The target was UPF0751 protein DSY4013 from Desulfitobacterium hafniense.

Target sequence: MRIAIVGGQNHNQETYGKLLGKTGRVEIHFYDGIPKKHNKRNLEKLIKDVDLVIVILGACSHASMWDTKKAAKKCHKEVLFSRGIGISSIVKQIAGKLAYTA

Starting minibinder sequence: SRDFDRLLFAINAKADAVVDELREVARGNPRLERALDRVEDMFEEAFEIADQTEAAARRGQRDRARRLEREMYRVLESAYAEARRLIREGRS

Predicted complex (target, then binder):
């Protein structure tokens, strides 16, 4: 399963892997949702290539969140919102989704 | 600023709902689908201004933040009005 995290820091990929176990069944891709790094075209390319999109509330600009929701609808991708910016809360959402889809 | 974030999340959700309604109405109608794209761009502009409003407020630029917030609401109102007008057109 490939997952885009919008508003997450990309240096956390190894931490996500450890917390989700070492199955290699989850591939995490990060998009920086702050305005100065926002690139709508790159966001659309990322969303096209994933199975699930997670938007981190409070770490994602309002414009990036809007563009993420529109791109996900265009590509027919599910979007989940995380209230917590902590990695453990996001991991819980991912683990819950994997258990449902297994 | 936390209250502003909560407000903008609610505004974002309401904008998403009206755009979804317009998308259903515009399905199969290329003119309305292009108009939908324009409405989506108007909402994007409004949310860009919202981000600028927050940045100005963080810098203590009180008058600039107030002017940006007024512009944000003007663009939001225009986007909503256009979306609802197009929904009525597509249902007639």
């Amino acid at each position: 399963m490939r997952i885009a995290i919008v508003g997450g820091q990309n240096h956390n990929q190894e931490t996500y892997g450890k917390l989700l176990g070492k199955t290699g069944r989850v591939e995490i891709h990060f998009y920086d949702g702050i305005p100065k790094k926002h690139n709508k075209r790159n966001l659309e390319k990322l969303i096209k290539d994933v199975d699930l999109v997670i938007v981190i509330l409070g770490a994602c600009s309002h414009a990036s969140m809007w563009d993420t929701k529109k791109a996900a609808k265009k590509c027919h991708k599910e979007v989940l919102f995380s209230r917590g910016i902590g990695i453990s809360s996001i991991v819980k959402q991912i683990a819950g989704k994997l258990a449902y889809t297994a | 600023s936390r209250d502003f974030d909560r407000l903008l999340f609610a505004i974002n959700a309401k904008a998403d709902a009206v755009v979804d309604e317009l998308r259903e109405v515009a399905r199969g109608n290329p003119r309305l689908e292009r108009a939908l794209d324009r409405v989506e761009d108007m909402f994007e502009e409004a949310f860009e201004i919202a981000d600028q409003t927050e940045a100005a407020a963080r810098r203590g630029q009180r008058d600039r933040a107030r002017r940006l917030e007024r512009e944000m609401y003007r663009v939001l109102e225009s986007a909503y009005a256009e979306a609802r007008r197009l929904i009525r057109e597509g249902r007639s």

All structures and binding changes described here were predicted by computation, and none was measured.

## Trial 1: A15V and D51Y

The first trial paired A15V in the binder's first helix with D51Y in its second, and the modelled interaction got far weaker. A15 had rested against target W66, while D51 had hydrogen-bonded to the backbone of target H62 and A63. The variant could not be placed reliably on the target. Losing those hydrogen bonds was a plausible cause, although the trial could not separate the swaps. The starting design remained the incumbent, the best design so far.

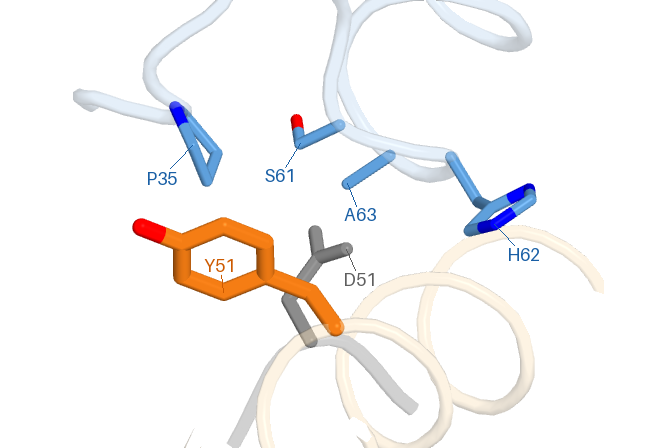
D51Y near target P35, S61, H62 and A63, with the old side chain in gray, the new one in orange and target residues in blue. In every panel, a dashed line is a polar contact in that particular model; the text follows the consensus of the predictions, so the two can differ.

## Trial 2: D16Y

D16Y, in the first helix, was predicted to weaken binding. The aspartate had touched target K69 and formed salt bridges with K70 and K73. Tyrosine still lay against target K69 and K73, but it had no negative charge to offer them. On this lysine-rich stretch of helix, an aromatic ring seemed a poor trade for charge pairing.

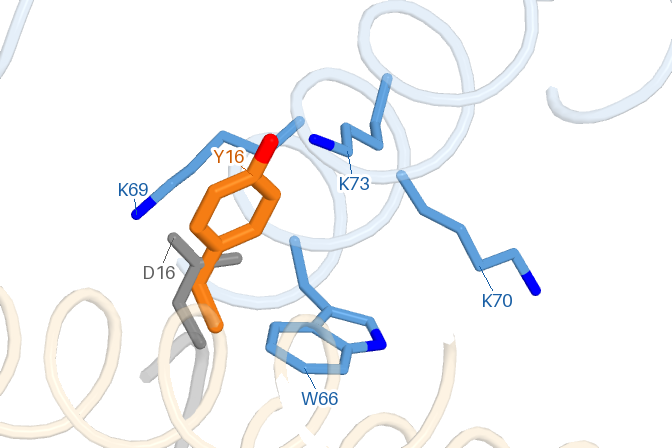
D16Y beside target W66, K69, K70 and K73.

## Trial 3: E40D and D51S

With E40D and D51S together in the second helix, the design scored far below the incumbent. E40 had leaned on target K70 and made a hydrogen bond with target W66 involving the backbone, while D51 had held the target backbone at H62 and A63. Both swaps shortened a side chain and may have put partners out of reach. With no dependable model of the new complex, neither could be singled out.

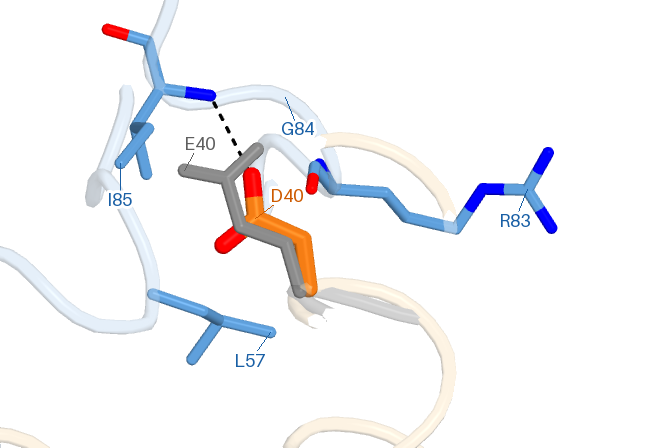
E40D with the old binder laid onto the new pose, near target L57, R83, G84 and I85.

## Trial 4: V19T

The first-helix swap V19T left predicted binding about the same. Threonine has nearly the shape of valine, which probably explained why it kept the contact with target W66 despite its polar hydroxyl. Elsewhere, binder D41 gained a salt bridge to target K70, while binder F9 lost touch with target L57 and M65. The swap was not kept.

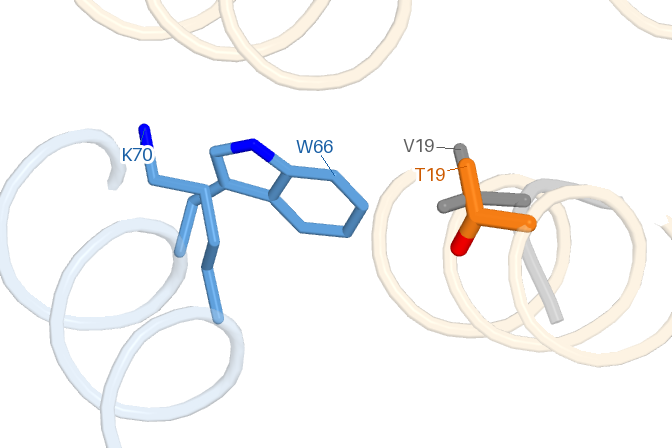
V19T next to target W66 and K70.

## Trial 5: F47T

A variant carrying F47T in the second helix was predicted to bind far more weakly. The phenylalanine had nestled against target H62, A63 and W66, covering a helical surface with an aromatic ring at either end. No trustworthy arrangement emerged with threonine, whose small, polar side chain presumably could not fill the same space.

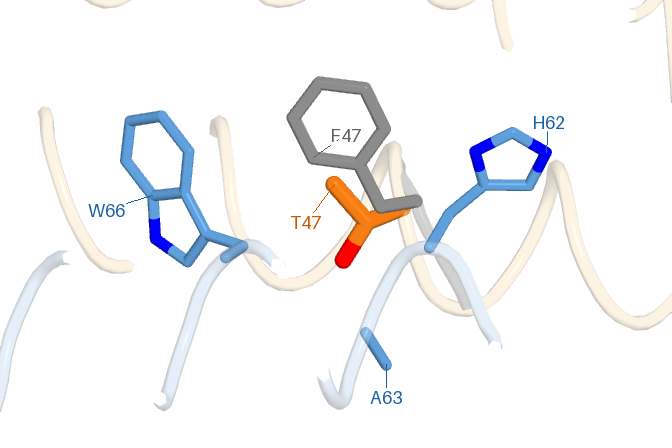
F47T facing target H62, A63 and W66.

## Trial 6: D16Y and F47Q

Combining D16Y with F47Q made the modelled interaction far weaker. The pair removed both the charge facing target K70 and K73 and the ring lying across target H62, A63 and W66, and the binder's position became uncertain. Since D16Y alone had cost less, F47Q probably added to the damage, consistent with a need for a large nonpolar group at binder position 47.

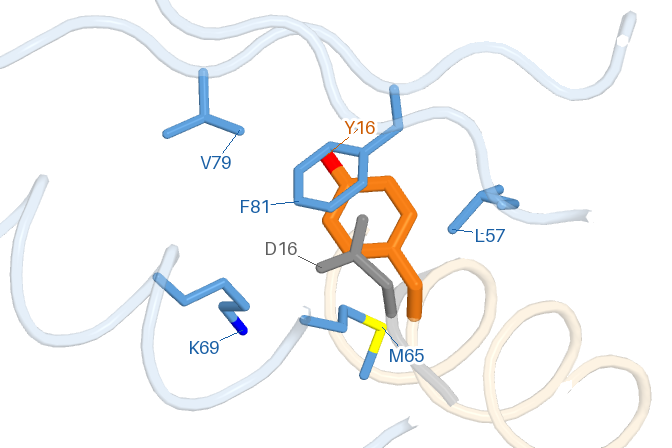
D16Y with the old binder superimposed on the new pose, near target L57, M65, K69, V79 and F81.

## Trial 7: D5N

D5N, near the start of the first helix, scored about level with the incumbent. Asparagine kept the hydrogen bond that aspartate had made to target H62, suggesting that this contact did not require a charge. New salt bridges appeared from binder D41 to target K70 and from binder E48 to target K37, but brought no clear benefit. The incumbent stayed unchanged.

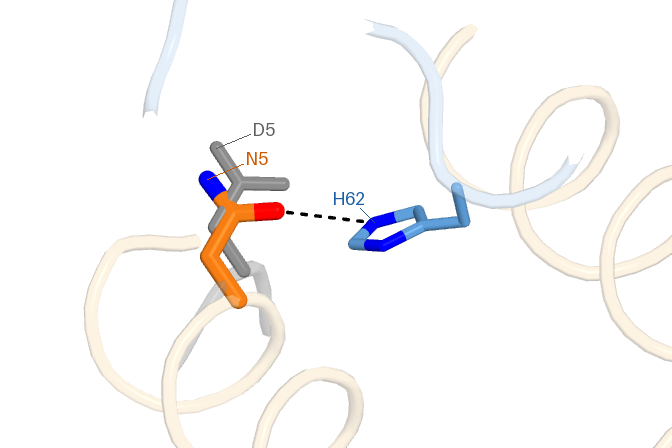
D5N alongside target H62.

## Trial 8: E44I

The second-helix swap E44I was predicted to weaken binding greatly. Glutamate had occupied a mixed environment, touching target W66 and forming a salt bridge with K40 while sitting close to the like-charged D67. Isoleucine contacted target W66, D67 and K70 but gave up the salt bridge. Binder F9 also lost target L57 and M65, and binder N12 changed partners. A branched hydrocarbon among charged groups may have disturbed how the helices sat.

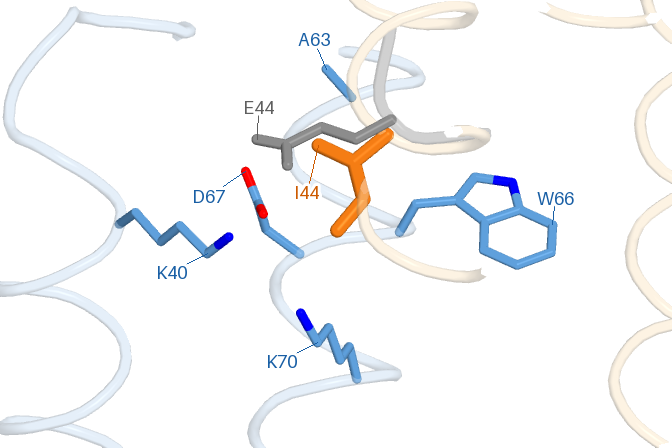
E44I among target K40, A63, W66, D67 and K70.

## Trial 9: E40Y and E44I

When E40Y accompanied E44I, the design scored below the incumbent. Binder I44 again met target W66, D67 and K70. Where E40 had reached target W66 and K70, Y40 also spread across K69 and K73. The predicted loss was smaller than with E44I alone, so the ring's broader contact may have partly compensated in this background.

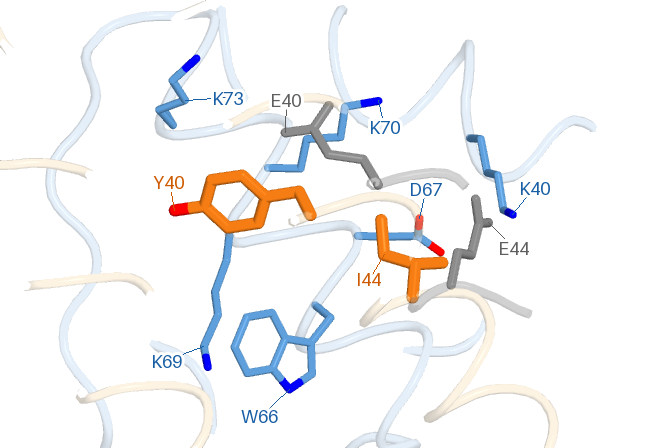
E44I and E40Y with target K40, W66, D67, K69, K70 and K73.

## Trial 10: D51W

With D51W alone, the modelled interaction got far weaker. Aspartate had tucked against target S61 and accepted hydrogen bonds from the backbone of H62 and A63, where a target helix begins. Exposed backbone NH groups at a helix start suit a small, negatively charged side chain. Tryptophan could not play that role, which likely explained why no convincing bound arrangement was found.

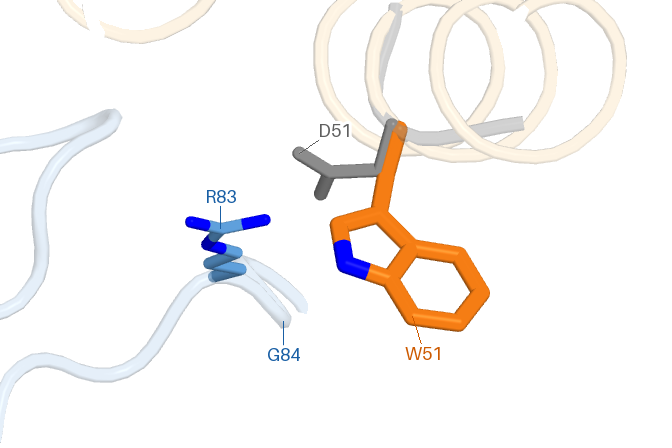
D51W with the old binder overlaid on the new pose, near target R83 and G84.

## Trial 11: E40D

On its own, E40D scored far below the incumbent. E40 had contacted target W66 and K70, whereas the variant's placement was too uncertain to assign contacts. Aspartate kept the charge and was only one methylene shorter, so reach may have mattered, as may its lower tendency to form helices. Either reading fitted the tolerance for tyrosine in trial 9.

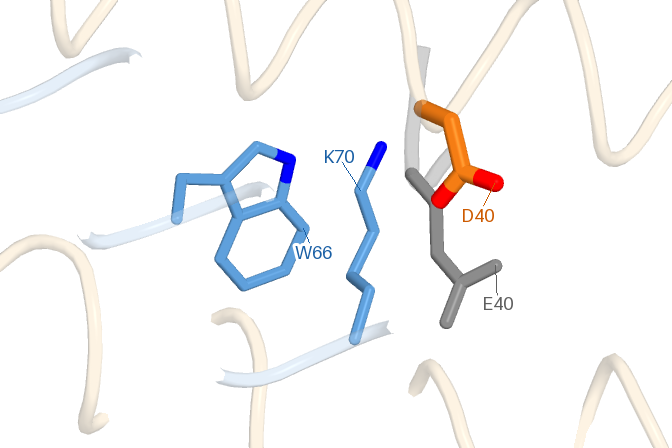
E40D close to target W66 and K70.

## Trial 12: D16Q

The D16Q variant was predicted to bind more weakly. Glutamine touched target W66 and K69, but the aspartate's salt bridges to target K70 and K73 were gone. As with tyrosine here, binder E44 also lost packing against target K40 and D67. Polarity alone did not appear to replace the negative charge.

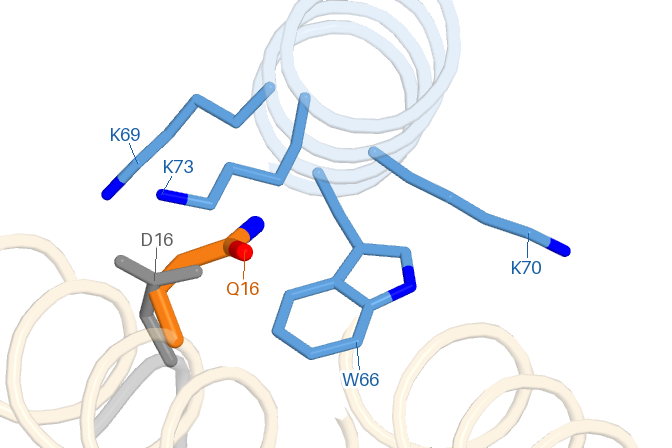
D16Q amid target W66, K69, K70 and K73.

## Trial 13: E48F

E48F, in the second helix, was predicted to strengthen binding. Glutamate had only grazed target A63, but phenylalanine settled against the target loop of P35, K36 and K37. A proline ring and the hydrocarbon stems of lysines can offer good surfaces for an aromatic group. That new packing apparently outweighed the loss of salt bridges from binder D16 to target K73 and from binder E44 to target K40. This variant became the incumbent.

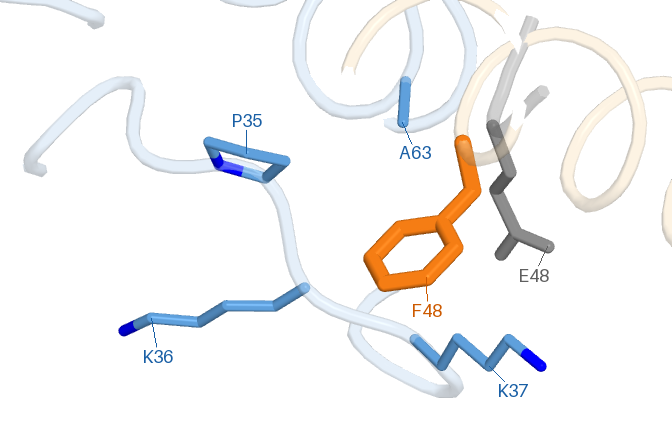
E48F with target P35, K36, K37 and A63.

## Trial 14: D5N

D5N returned on the E48F background, and the modelled interaction got slightly stronger. Asparagine again preserved the hydrogen bond to target H62, and this time binder F9 also gained contact with that histidine. The same swap had been neutral in trial 7, so its small benefit may have depended on context. It was carried forward with E48F.

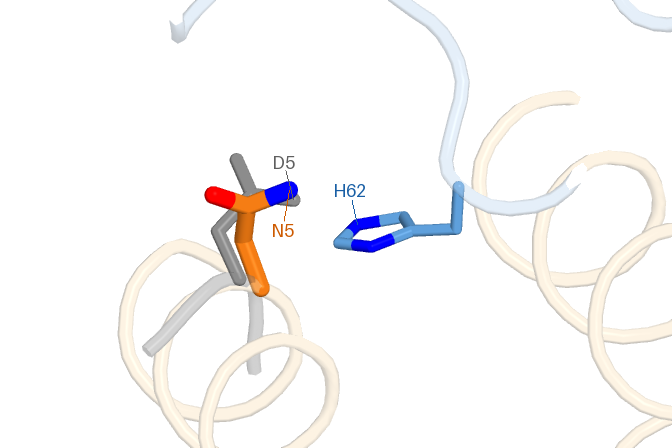
D5N beside target H62.

## Trial 15: E45D

Shortening a second-helix side chain with E45D made little difference to predicted binding. E45 had formed a salt bridge with target K37, which aspartate scarcely reached. The bridge therefore seemed to contribute little, as is common for charge pairs exposed to water. The incumbent kept E45.

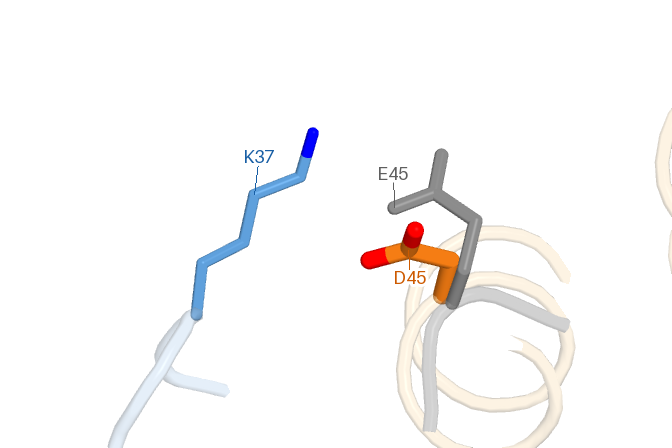
E45D near target K37.

## Trial 16: D16W

The design with D16W scored below the incumbent. By this point D16 formed salt bridges with target K69 and K70. Tryptophan stretched across target W66, K69, K70 and K73, covering a wider patch without pairing any charges. Along with the tyrosine and glutamine results, this suggested that charge mattered more than coverage at binder position 16.

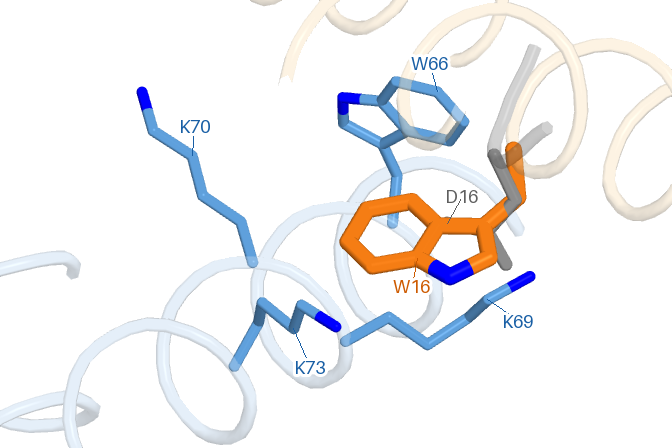
D16W facing target W66, K69, K70 and K73.

## Trial 17: A15M

A15M made the modelled interaction weaker. Methionine touched target W66 just as alanine had, but binder F9 lost target H62 and M65, and binder D16 no longer rested against target K69. The long side chain may have nudged the first helix out of its fit, and new contacts along the second helix did not make up for it.

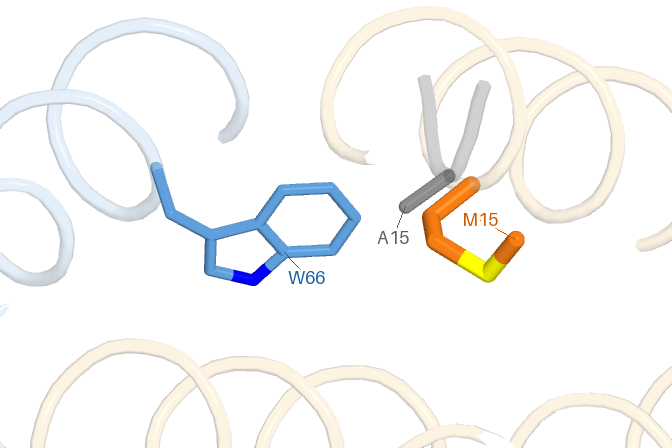
A15M next to target W66.

## Trial 18: R23E

Reversing a first-helix charge with R23E left the modelled interaction essentially unchanged. Arginine had sat near the positive charges of target K70 and K73, and glutamate replaced that mismatch with a salt bridge to K73. Packing was lost elsewhere, including between binder F9 and target H62, though the contacts did not clearly explain the flat result. R23 stayed.

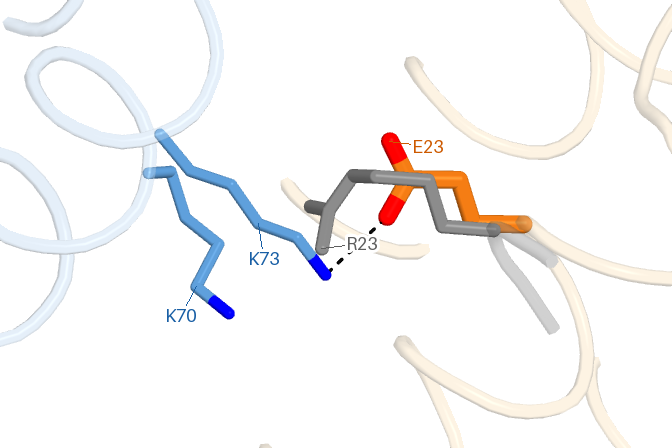
R23E opposite target K70 and K73.

## Trial 19: A15L and E44S

With A15L and E44S together, the design was predicted to bind slightly more tightly. Leucine kept alanine's contact with target W66 and offered it more nonpolar surface. Serine gave up glutamate's contact with target W66 and its hydrogen bond to the backbone of target H38, but turned a like-charge encounter with target D67 into a hydrogen bond. Binder D41 also gained a salt bridge to target R41. Neither swap was tested alone, so the gain belonged to the pair, and both were kept.

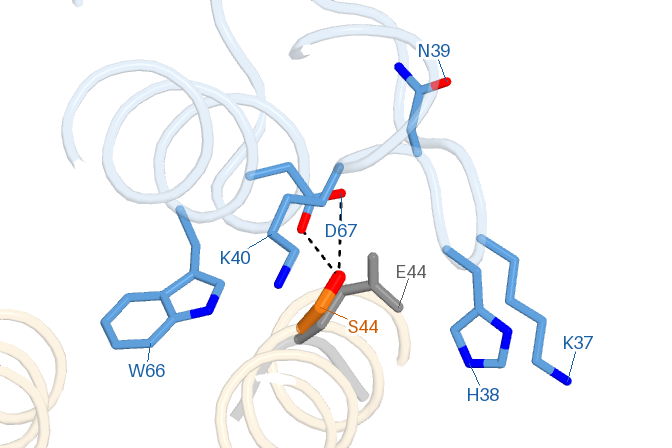
E44S among target K37, H38, N39, K40, W66 and D67.

## The final design

The best design of the series carried D5N, A15L, E44S and E48F. It scored far above the start, and its interface was predicted with confidence.

Final sequence: SRDFNRLLFAINAKLDAVVDELREVARGNPRLERALDRVEDMFSEAFFIADQTEAAARRGQRDRARRLEREMYRVLESAYAEARRLIREGRS

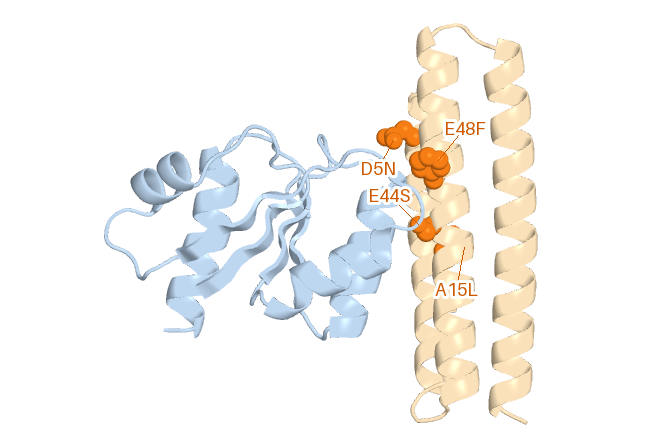
The whole final complex, with the target in pale blue, the binder in pale orange and side chains that differ from the start as orange spheres.

## What this target wants from a binder

The predictions favored nonpolar cover for the target helix bearing H62, A63 and W66. Binder F47 sat at its center, supported by L8, F9, L15, V19 and F43, and an aromatic ring at position 48 extended the interface onto the target's P35 to K37 loop.

Around that core, they favored aspartate at binder position 51 for the backbone at the target helix's start, a negative charge at 16 for the target lysines, and glutamate over the shorter aspartate at 40. Smaller gains came from asparagine at 5 and from serine at 44 paired with leucine at 15. Salt bridges from positions 23 and 45 seemed to matter little.

The predictions argued against bulky rings at binder position 51, polar replacements at 47, neutral residues at 16, isoleucine at 44 and methionine at 15. Added bulk helped most where the old side chain had done little, and tended to hurt where it displaced a well-placed charge.